# Substitutions in a minibinder against a YbaK domain protein

The starting design was a 94-residue minibinder that laid its third strand alongside a strand of the target, a YbaK/aminoacyl-tRNA synthetase-associated domain-containing protein from Bacillaceae.

Target sequence: MREMPEVVESFDYLIRTQFSFDVDEWALSCIMDGLGEQQVNINAYFHSKTNDGTHLVKLVLGSSEAETSQDLQALRRVLRGYGLGFKERQVIQVVKLPAGKSGQLNDLFGALWCELQVESMYLGENTNVFLDTSDIERAIDILSDPVMFVCEKNC

Starting binder sequence: GDDDDENAKFWADLIDENKGEIYVEDFGGLDDELDYLEKLLKKKEITFVGAYPDEDNPNWIILEFKSENDNFELVVDSDPEKALQKVIEWAESQ

The two are predicted to dock like this:
């Protein structure tokens, strides 16, 4: 008799605003100065150099508990001031991950990858995990289900 | 000022006439570019949502777009020809 599929505990979460934009090093440094001048906290930050030599940046603003409209407007103003376009979308902030337990990123990604696209996954304050997915409502359903199954795989 | 308000109205009027799509006829020498942009945005399922002048730079217009999951903002020159070139290049990269 095969064992039951792996089941993990559901996760607590928040919905946050992710900004993403492409930028060179000089402008990125200026944007960070601009946010600092306005005392805007960065809850989570990711960047990667792209094939064309610019940097793709993803940011979540505010505290680990909340963002304000003032936070969001501050970044919008700074980006507009440098003539930069940007994208906003909702992402999931996974909270209250147990300290000292391994495999939590594997559980999160493992629950999602066969159901939807995980566009990016990064860490922020309090080691909270940020998930940018193709289907946020479906991702929420999966992560908040009291019986969360991990996608089948053969490693 | 007043000139950037008129340029923002140019972009906003494209939305109203086309019920959220770009209408490419009768735009004084830019018809081919607008037609190309309209088709490109439709192919990529991006909707043009709004336009307004930048508060701090009178030569800039803010353009808003959206798709199923995303809201976009672009900063473009108030000159429609330059703005359209930038919007087309942006749309091609999406």
């Amino acid at each position: 008799m095969r064992e039951m599929p792996e089941v993990v505990e559901s996760f607590d979460y928040l919905i946050r605003t992710q900004f993403s934009f492409d930028v060179d090093e000089w402008a990125l440094s200026c944007i960070m100065d601009g946010l600092g001048e306005q005392q805007v906290n960065i809850n989570a930050y990711f960047h990667s150099k792209t094939n064309d030599g610019t940097h793709l940046v993803k940011l979540v603003l505010g505290s680990s508990e909340a963002e304000t409209s003032q936070d969001l407007q501050a970044l919008r103003r700074v980006l507009r001031g440098y003539g930069l376009g940007f994208k906003e979308r909702q992402v999931i902030q996974v909270v209250k991950l147990p300290a000292g337990k391994s495999g939590q990123l594997n559980d999160l990604f493992g629950a999602l990858w066969c159901e939807l696209q995980v566009e990016s996954m990064y860490l922020g304050e309090n080691t909270n995990v940020f998930l940018d997915t193709s289907d946020i409502e479906r991702a929420i359903d999966i992560l908040s289900d009291p019986v969360m199954f991990v996608c089948e795989k053969n490693c | 000022g007043d000139d950037d308000d008129e340029n923002a109205k140019f972009w906003a009027d494209l939305i109203d006439e086309n019920k959220g799509e770009i209408y490419v006829e009768d735009f004084g020498g830019l018809d081919d570019e607008l037609d190309y942009l309209e088709k490109l945005l439709k192919k990529k399922e991006i909707t043009f949502v709004g336009a307004y002048p930048d508060e701090d730079n009178p030569n800039w217009i803010i353009l808003e777009f959206k798709s199923e999951n995303d809201n976009f903002e672009l900063v473009v020159d108030s000159d429609p020809e330059k703005a359209l070139q930038k919007v087309i290049e942006w749309a091609e990269s999406q």

Binder Asn71 and Glu73 made backbone hydrogen bonds with target Glu88 and Phe86, respectively. Around this pairing, binder Asp70 and Glu73 formed salt bridges with target Arg89 and Arg80, and binder Phe72 rested against target Lys87. The binder's Tyr52 and Ile62 also met Arg80, which projects from a target helix, while its Trp60 and Val75 covered the end of that helix around target Gly83.

All structures and effects of sequence changes here came from computational prediction, and none was measured. Each step was made on the best design so far, called the parent sequence.

## Step 1: D70Y

Binder Asp70, in the loop before strand 3, lay against target Lys87 and paired its charge with Arg89. With D70Y, the complex was predicted to form about as readily as before.

The tyrosine packed against both target residues and hydrogen-bonded to Arg89, which may have made up for the lost salt bridge. The parent sequence kept its aspartate.

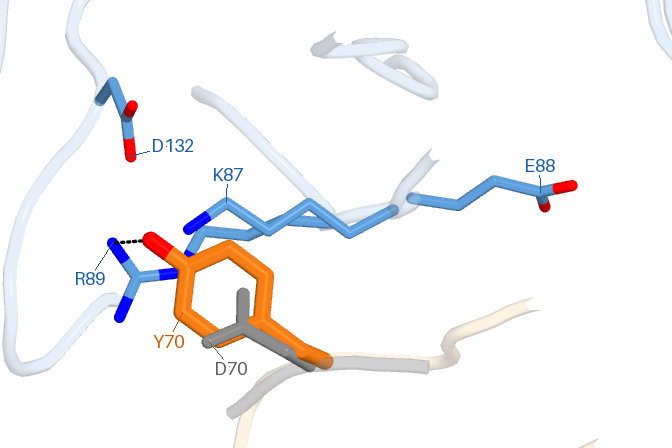
D70Y beside target Lys87, Glu88, Arg89 and Asp132, with the old side chain in gray, the new one in orange and target residues in blue. These views use one predicted model apiece and draw its polar contacts as dashes; a bond that most other predictions lack is treated as absent in the text.

## Step 2: W60R, N69D, N71E

Binder Trp60, on strand 2, covered target Gly81, Tyr82 and Gly83. Loop residue Asn69 grazed target Glu88, Arg89 and Ser134, and Asn71 paired with the Glu88 backbone. The predicted effect of replacing all three was a far looser hold.

The variant could not be placed reliably and was dropped. Glutamate at position 71 may have repelled target Glu88, but its effect could not be separated from the others.

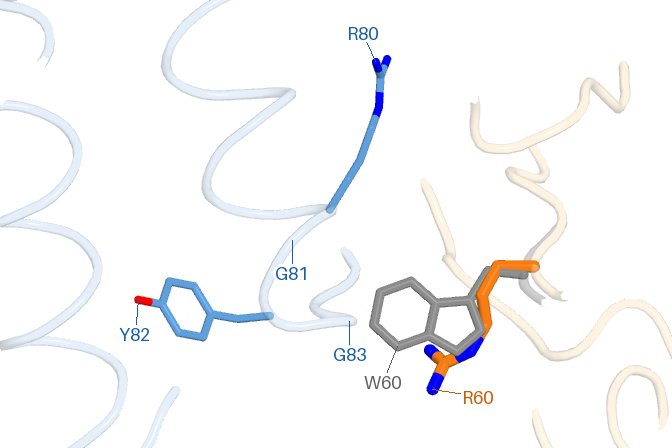
W60R laid onto the earlier design's pose, near target Arg80, Gly81, Tyr82 and Gly83.

## Step 3: W60Y

This substitution put a smaller aromatic ring where binder Trp60 covered target Gly81 through Gly83. Computationally, the variant bound less favorably than the parent sequence.

Tyr60 kept no consistent contact with the target, and tryptophan stayed. Glycines leave backbone exposed for a broad ring to lie on, so lost packing could have contributed, though the contacts alone did not establish the cause.

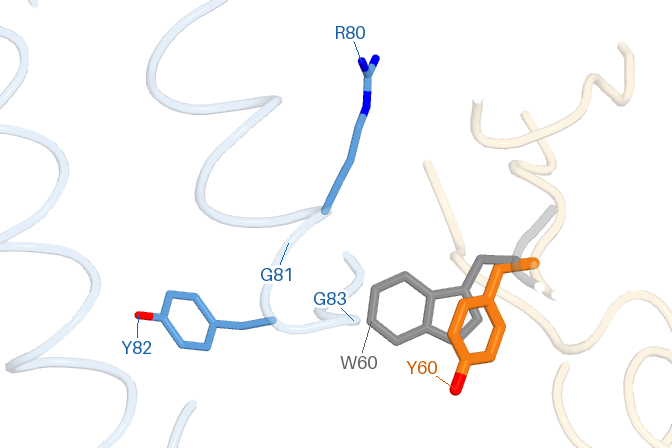
W60Y with target Arg80, Gly81, Tyr82 and Gly83.

## Step 4: W60S, D70L, E73V

This step removed the binder's Trp60 ring from the target helix end, along with the charges that Asp70 and Glu73 offered to target Arg89 and Arg80. On evaluation, the binder was expected to bind far more weakly than the parent sequence.

No dependable binding arrangement emerged, and nothing was kept. Leucine and valine cannot form salt bridges, which was a plausible cost, although the serine might also have contributed.

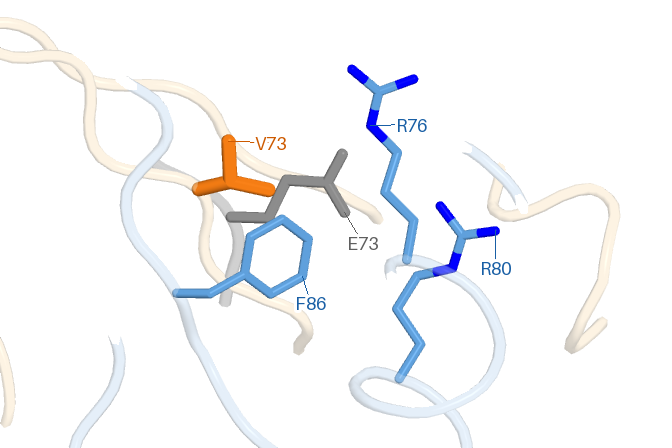
E73V with target Arg76, Arg80 and Phe86.

## Step 5: Y52G, D54F, E73R

All three binder positions faced target Arg80: Tyr52 hydrogen-bonded to it from strand 1, Asp54 brushed it from a loop, and Glu73 paired with its charge. Modelled binding after the substitutions was far worse than that of the parent sequence.

The binder's position became uncertain, and the set was discarded. Taking away Arg80's polar partners while bringing another positive charge close probably made this patch repulsive.

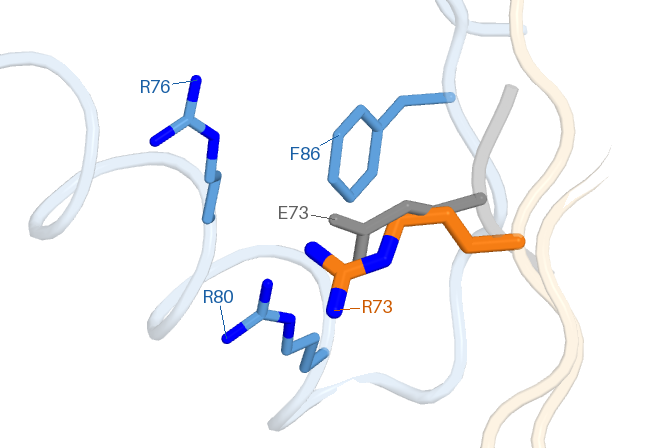
E73R superimposed on the earlier design's pose, with target Arg76, Arg80 and Phe86.

## Step 6: Y52D, D70E, E73P

Binder Tyr52 and Glu73 held target Arg80, Glu73 also paired with the Phe86 backbone, and Asp70 engaged target Lys87 and Arg89. Against the parent sequence, the prediction for this trio came out far worse.

There was no trustworthy pose to inspect, and the parent sequence stood. Proline was a natural suspect, since it lacks the amide hydrogen used in strand pairing and tends to distort strands, but it was not tested alone.

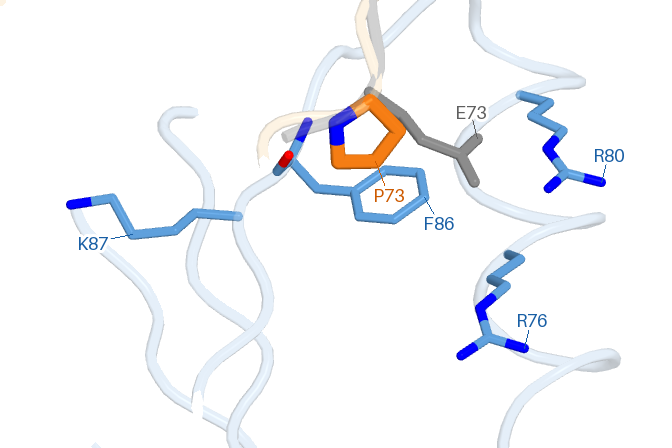
E73P laid onto the earlier design's pose, with target Arg76, Arg80, Phe86 and Lys87.

## Step 7: W60Q

Here a flexible, polar side chain replaced the binder tryptophan lying over target Gly81, Tyr82 and Gly83. The complex was predicted to form about as readily with W60Q as without it.

Gln60 only skimmed target Arg80, so the ring's packing appeared to be dispensable. The contacts did not explain why glutamine was tolerated when tyrosine was not. With no gain, Trp60 remained.

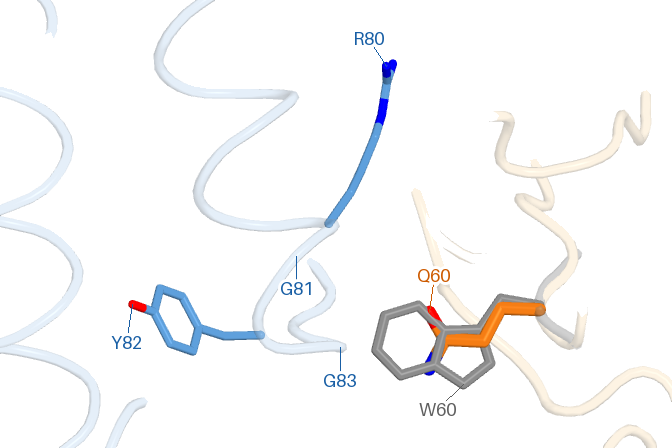
W60Q with target Arg80, Gly81, Tyr82 and Gly83.

## Step 8: I62E, E73Y, L74Y

Binder Ile62, on strand 2, leaned on target Arg80. On strand 3, Glu73 engaged target Arg80 and Phe86, while Leu74 just reached Gly85. The computed effect of changing all three was a much looser grip.

The variant found no convincing pose and was dropped. A new acid at position 62 evidently did not rescue the combination, which removed the original salt bridge and may have crowded the strand with two rings.

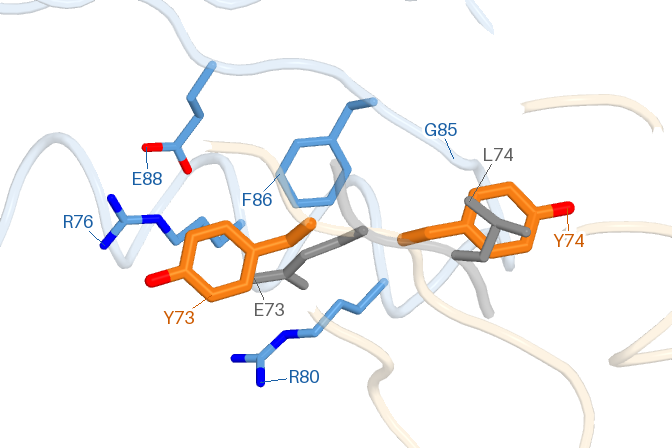
E73Y and L74Y with target Arg76, Arg80, Gly85, Phe86 and Glu88.

## Step 9: D70G

This substitution removed the side chain with which binder Asp70 met target Lys87 and Arg89. In the computation, the variant bound far less favorably than the parent sequence.

It could not be positioned with confidence and was not kept. Since tyrosine had been tolerated, charge loss alone seemed an unlikely cause. Glycine offers no side-chain packing or hydrogen bond, and it may also have loosened the loop leading into the paired strand.

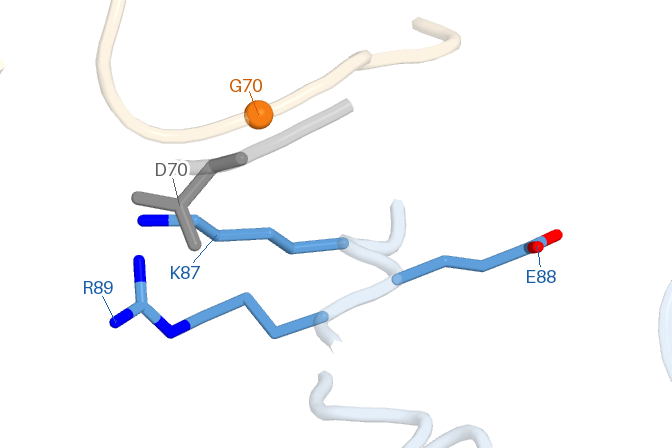
D70G with target Lys87, Glu88 and Arg89.

## Step 10: D70L, N71H, E73A

Binder Asp70 and Glu73 supplied the salt bridges to target Arg89 and Arg80, and between them Asn71 paired with target Glu88. With all three replaced, the binder was predicted to bind much more weakly.

No reliable complex resulted, so the parent sequence stayed. As in step 4, both acids had become nonpolar, suggesting that backbone pairing needed support from side chains suited to the arginines. The histidine's share was unknown.

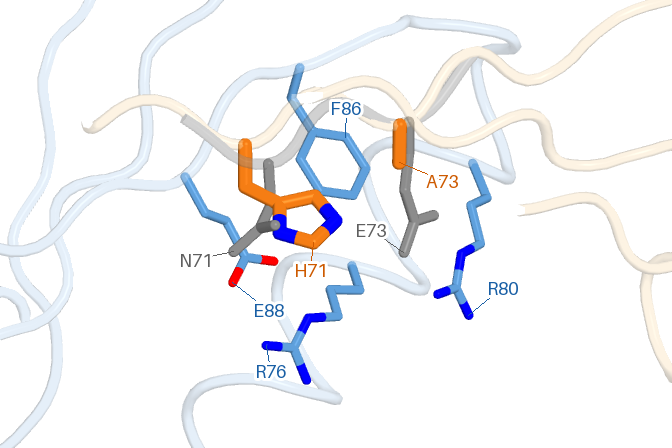
E73A and N71H superimposed on the earlier design's pose, with target Arg76, Arg80, Phe86 and Glu88.

## Step 11: N69D, D70N, V75I

The first two substitutions moved a negative charge from binder position 70, which engaged target Lys87 and Arg89, to position 69, which only grazed the target. The third enlarged binder Val75, over target Gly83. Predicted binding was worse than that of the parent sequence.

Asn70 packed against Lys87 and Arg89 and hydrogen-bonded to the latter, Asp69 stayed peripheral, and Ile75 still covered Gly83. The relocated charge made no salt bridge, and asparagine may have compensated less well than the larger tyrosine had. No single cause was isolated, and none of the three was kept.

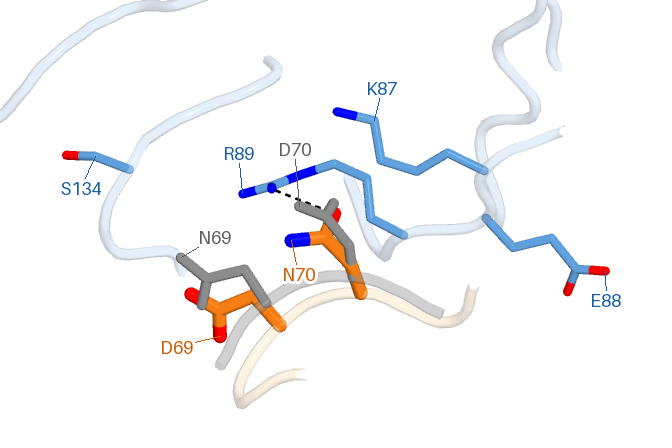
D70N and N69D with target Lys87, Glu88, Arg89 and Ser134.

## Step 12: D4A

Binder Asp4 sat in an acidic stretch of helix 1, without any lasting target contact. Set against the parent sequence, D4A came out better in the prediction.

Ala4 made no lasting contact either, so the interface did not explain the gain. Alanine may have steadied the helix or eased repulsion among neighboring acids. D4A was carried forward.

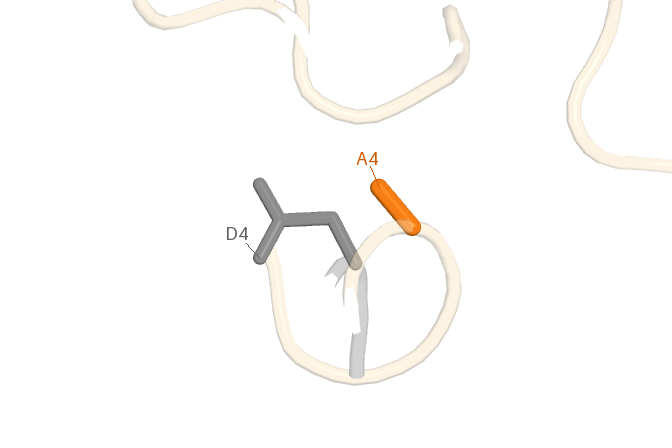
D4A, with no target residue close enough to be drawn.

## Step 13: L40I, N71R, L84I

Binder Leu40 and Leu84, in helices 2 and 3, had no regular contact with the target, while Asn71 met target Glu88 through its backbone alone. With these substitutions, the complex was predicted to form more readily.

Arg71 preserved the backbone bond and added packing and a salt bridge with Glu88, despite lying near the like charges of target Arg76 and Arg80. Neither isoleucine engaged the target. The arginine was therefore the most visible explanation, though effects within the binder's fold could not be excluded. All three joined the parent sequence.

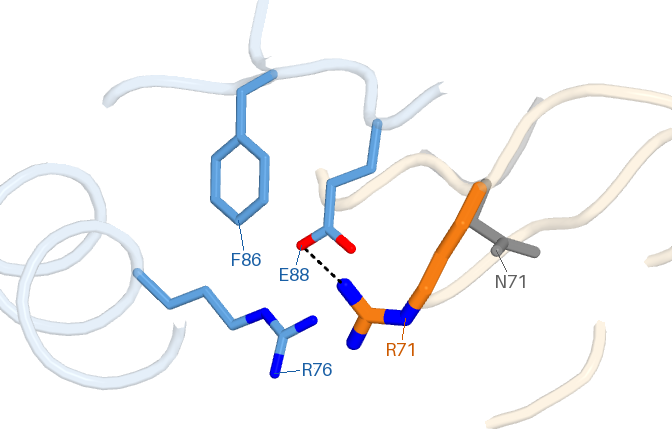
N71R with target Arg76, Phe86 and Glu88.

## Step 14: I62Q, V75Q, K86R

Binder Ile62 and Val75 rested on target Arg80 and Gly83, respectively, and binder Lys86, in helix 3, lightly touched Gly83. The modelled effect of the three substitutions was a looser hold.

Both glutamines maintained the packing, and Gln75 added a hydrogen bond to the Arg80 backbone. Binder Arg86 grazed target Gly83 and Gly85, and binder Asp70 gained packing against target Arg89. These extra contacts did not account for the decline. Possibly the glutamines cost more to strip of water, or supported the strands less well than beta-branched residues. The set was dropped.

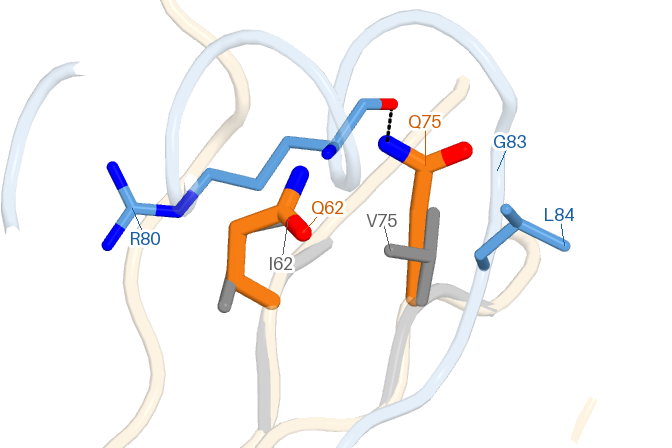
V75Q and I62Q with target Arg80, Gly83 and Leu84.

## Step 15: A4D, D70N, E73R

This step restored aspartate at binder position 4, away from the interface, and replaced the acids paired with target Arg89 and Arg80. Computationally, binding compared very unfavorably with that of the parent sequence.

The variant had no well-defined placement and was not kept. As in step 5, Arg73 probably faced repulsion from Arg80, here compounded by losing the other acid and undoing a helpful substitution.

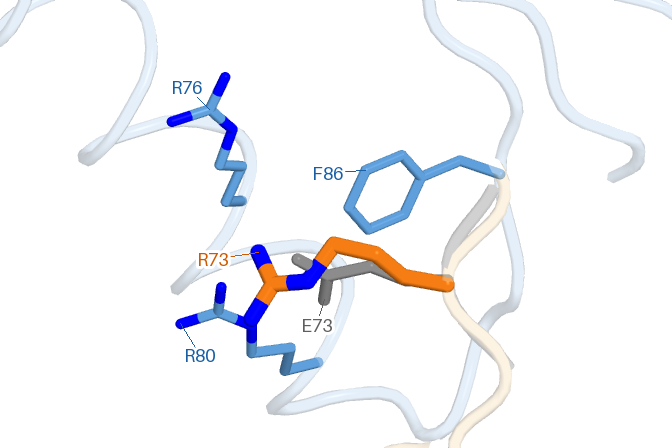
E73R laid onto the earlier design's pose, with target Arg76, Arg80 and Phe86.

## Step 16: D32E

Binder Asp32, in helix 2, had no persistent target contact. Predicted binding after D32E was on par with that of the parent sequence.

Glu32 likewise stayed out of the interface, where a slightly longer side chain of the same charge presumably mattered little. Aspartate was retained.

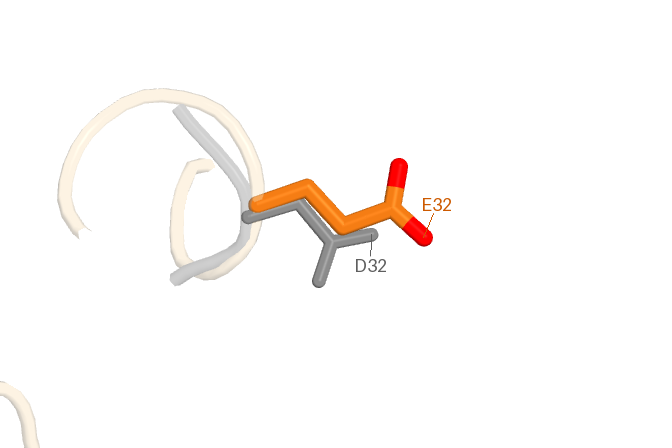
D32E, with no target residue near enough to be shown.

## The resulting design and what the target favored

The best design carried D4A, L40I, N71R and L84I. Its predicted binding was far better than that of the starting design, and its interface was modelled with confidence.

Final binder sequence: GDDADENAKFWADLIDENKGEIYVEDFGGLDDELDYLEKILKKKEITFVGAYPDEDNPNWIILEFKSENDRFELVVDSDPEKAIQKVIEWAESQ

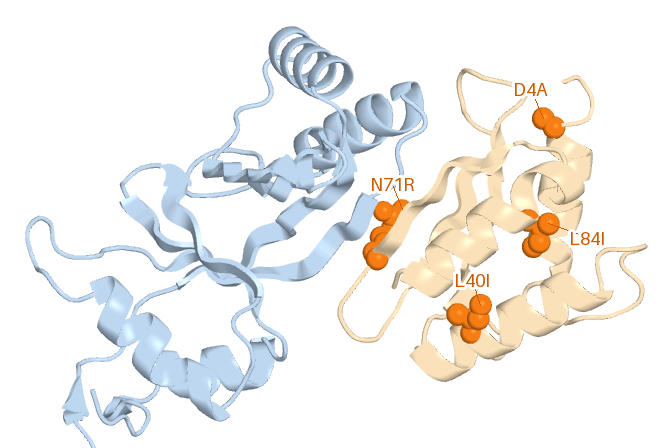
The whole final complex, with the target in pale blue, the binder in pale orange and side chains that differ from the start as orange spheres.

The predictions favored a binder strand paired with the backbone of target Phe86 and Glu88, with complementary charges along it: binder Asp70 for target Arg89, Arg71 for Glu88, and Glu73 for Arg80. Position 70 also accepted a tyrosine that packed and hydrogen-bonded. Arg71 arrived in an improved variant, and every variant lacking Glu73 fared far worse, although neither position was changed alone.

Around the strand, the favored design kept hydrophobic binder residues: Ile62 against target Arg80, Phe72 (never varied) against Lys87, and Val75 and Trp60 against Gly83. Glutamine served about as well at position 60. Away from the interface, alanine was preferred to aspartate at binder position 4.

Among single substitutions, the predictions argued against glycine at binder position 70 and tyrosine at 60. The combined substitutions suggested also avoiding a positive charge or proline at 73, nonpolar replacements for both interface acids, and polar replacements for Ile62 and Val75, even when these added a hydrogen bond.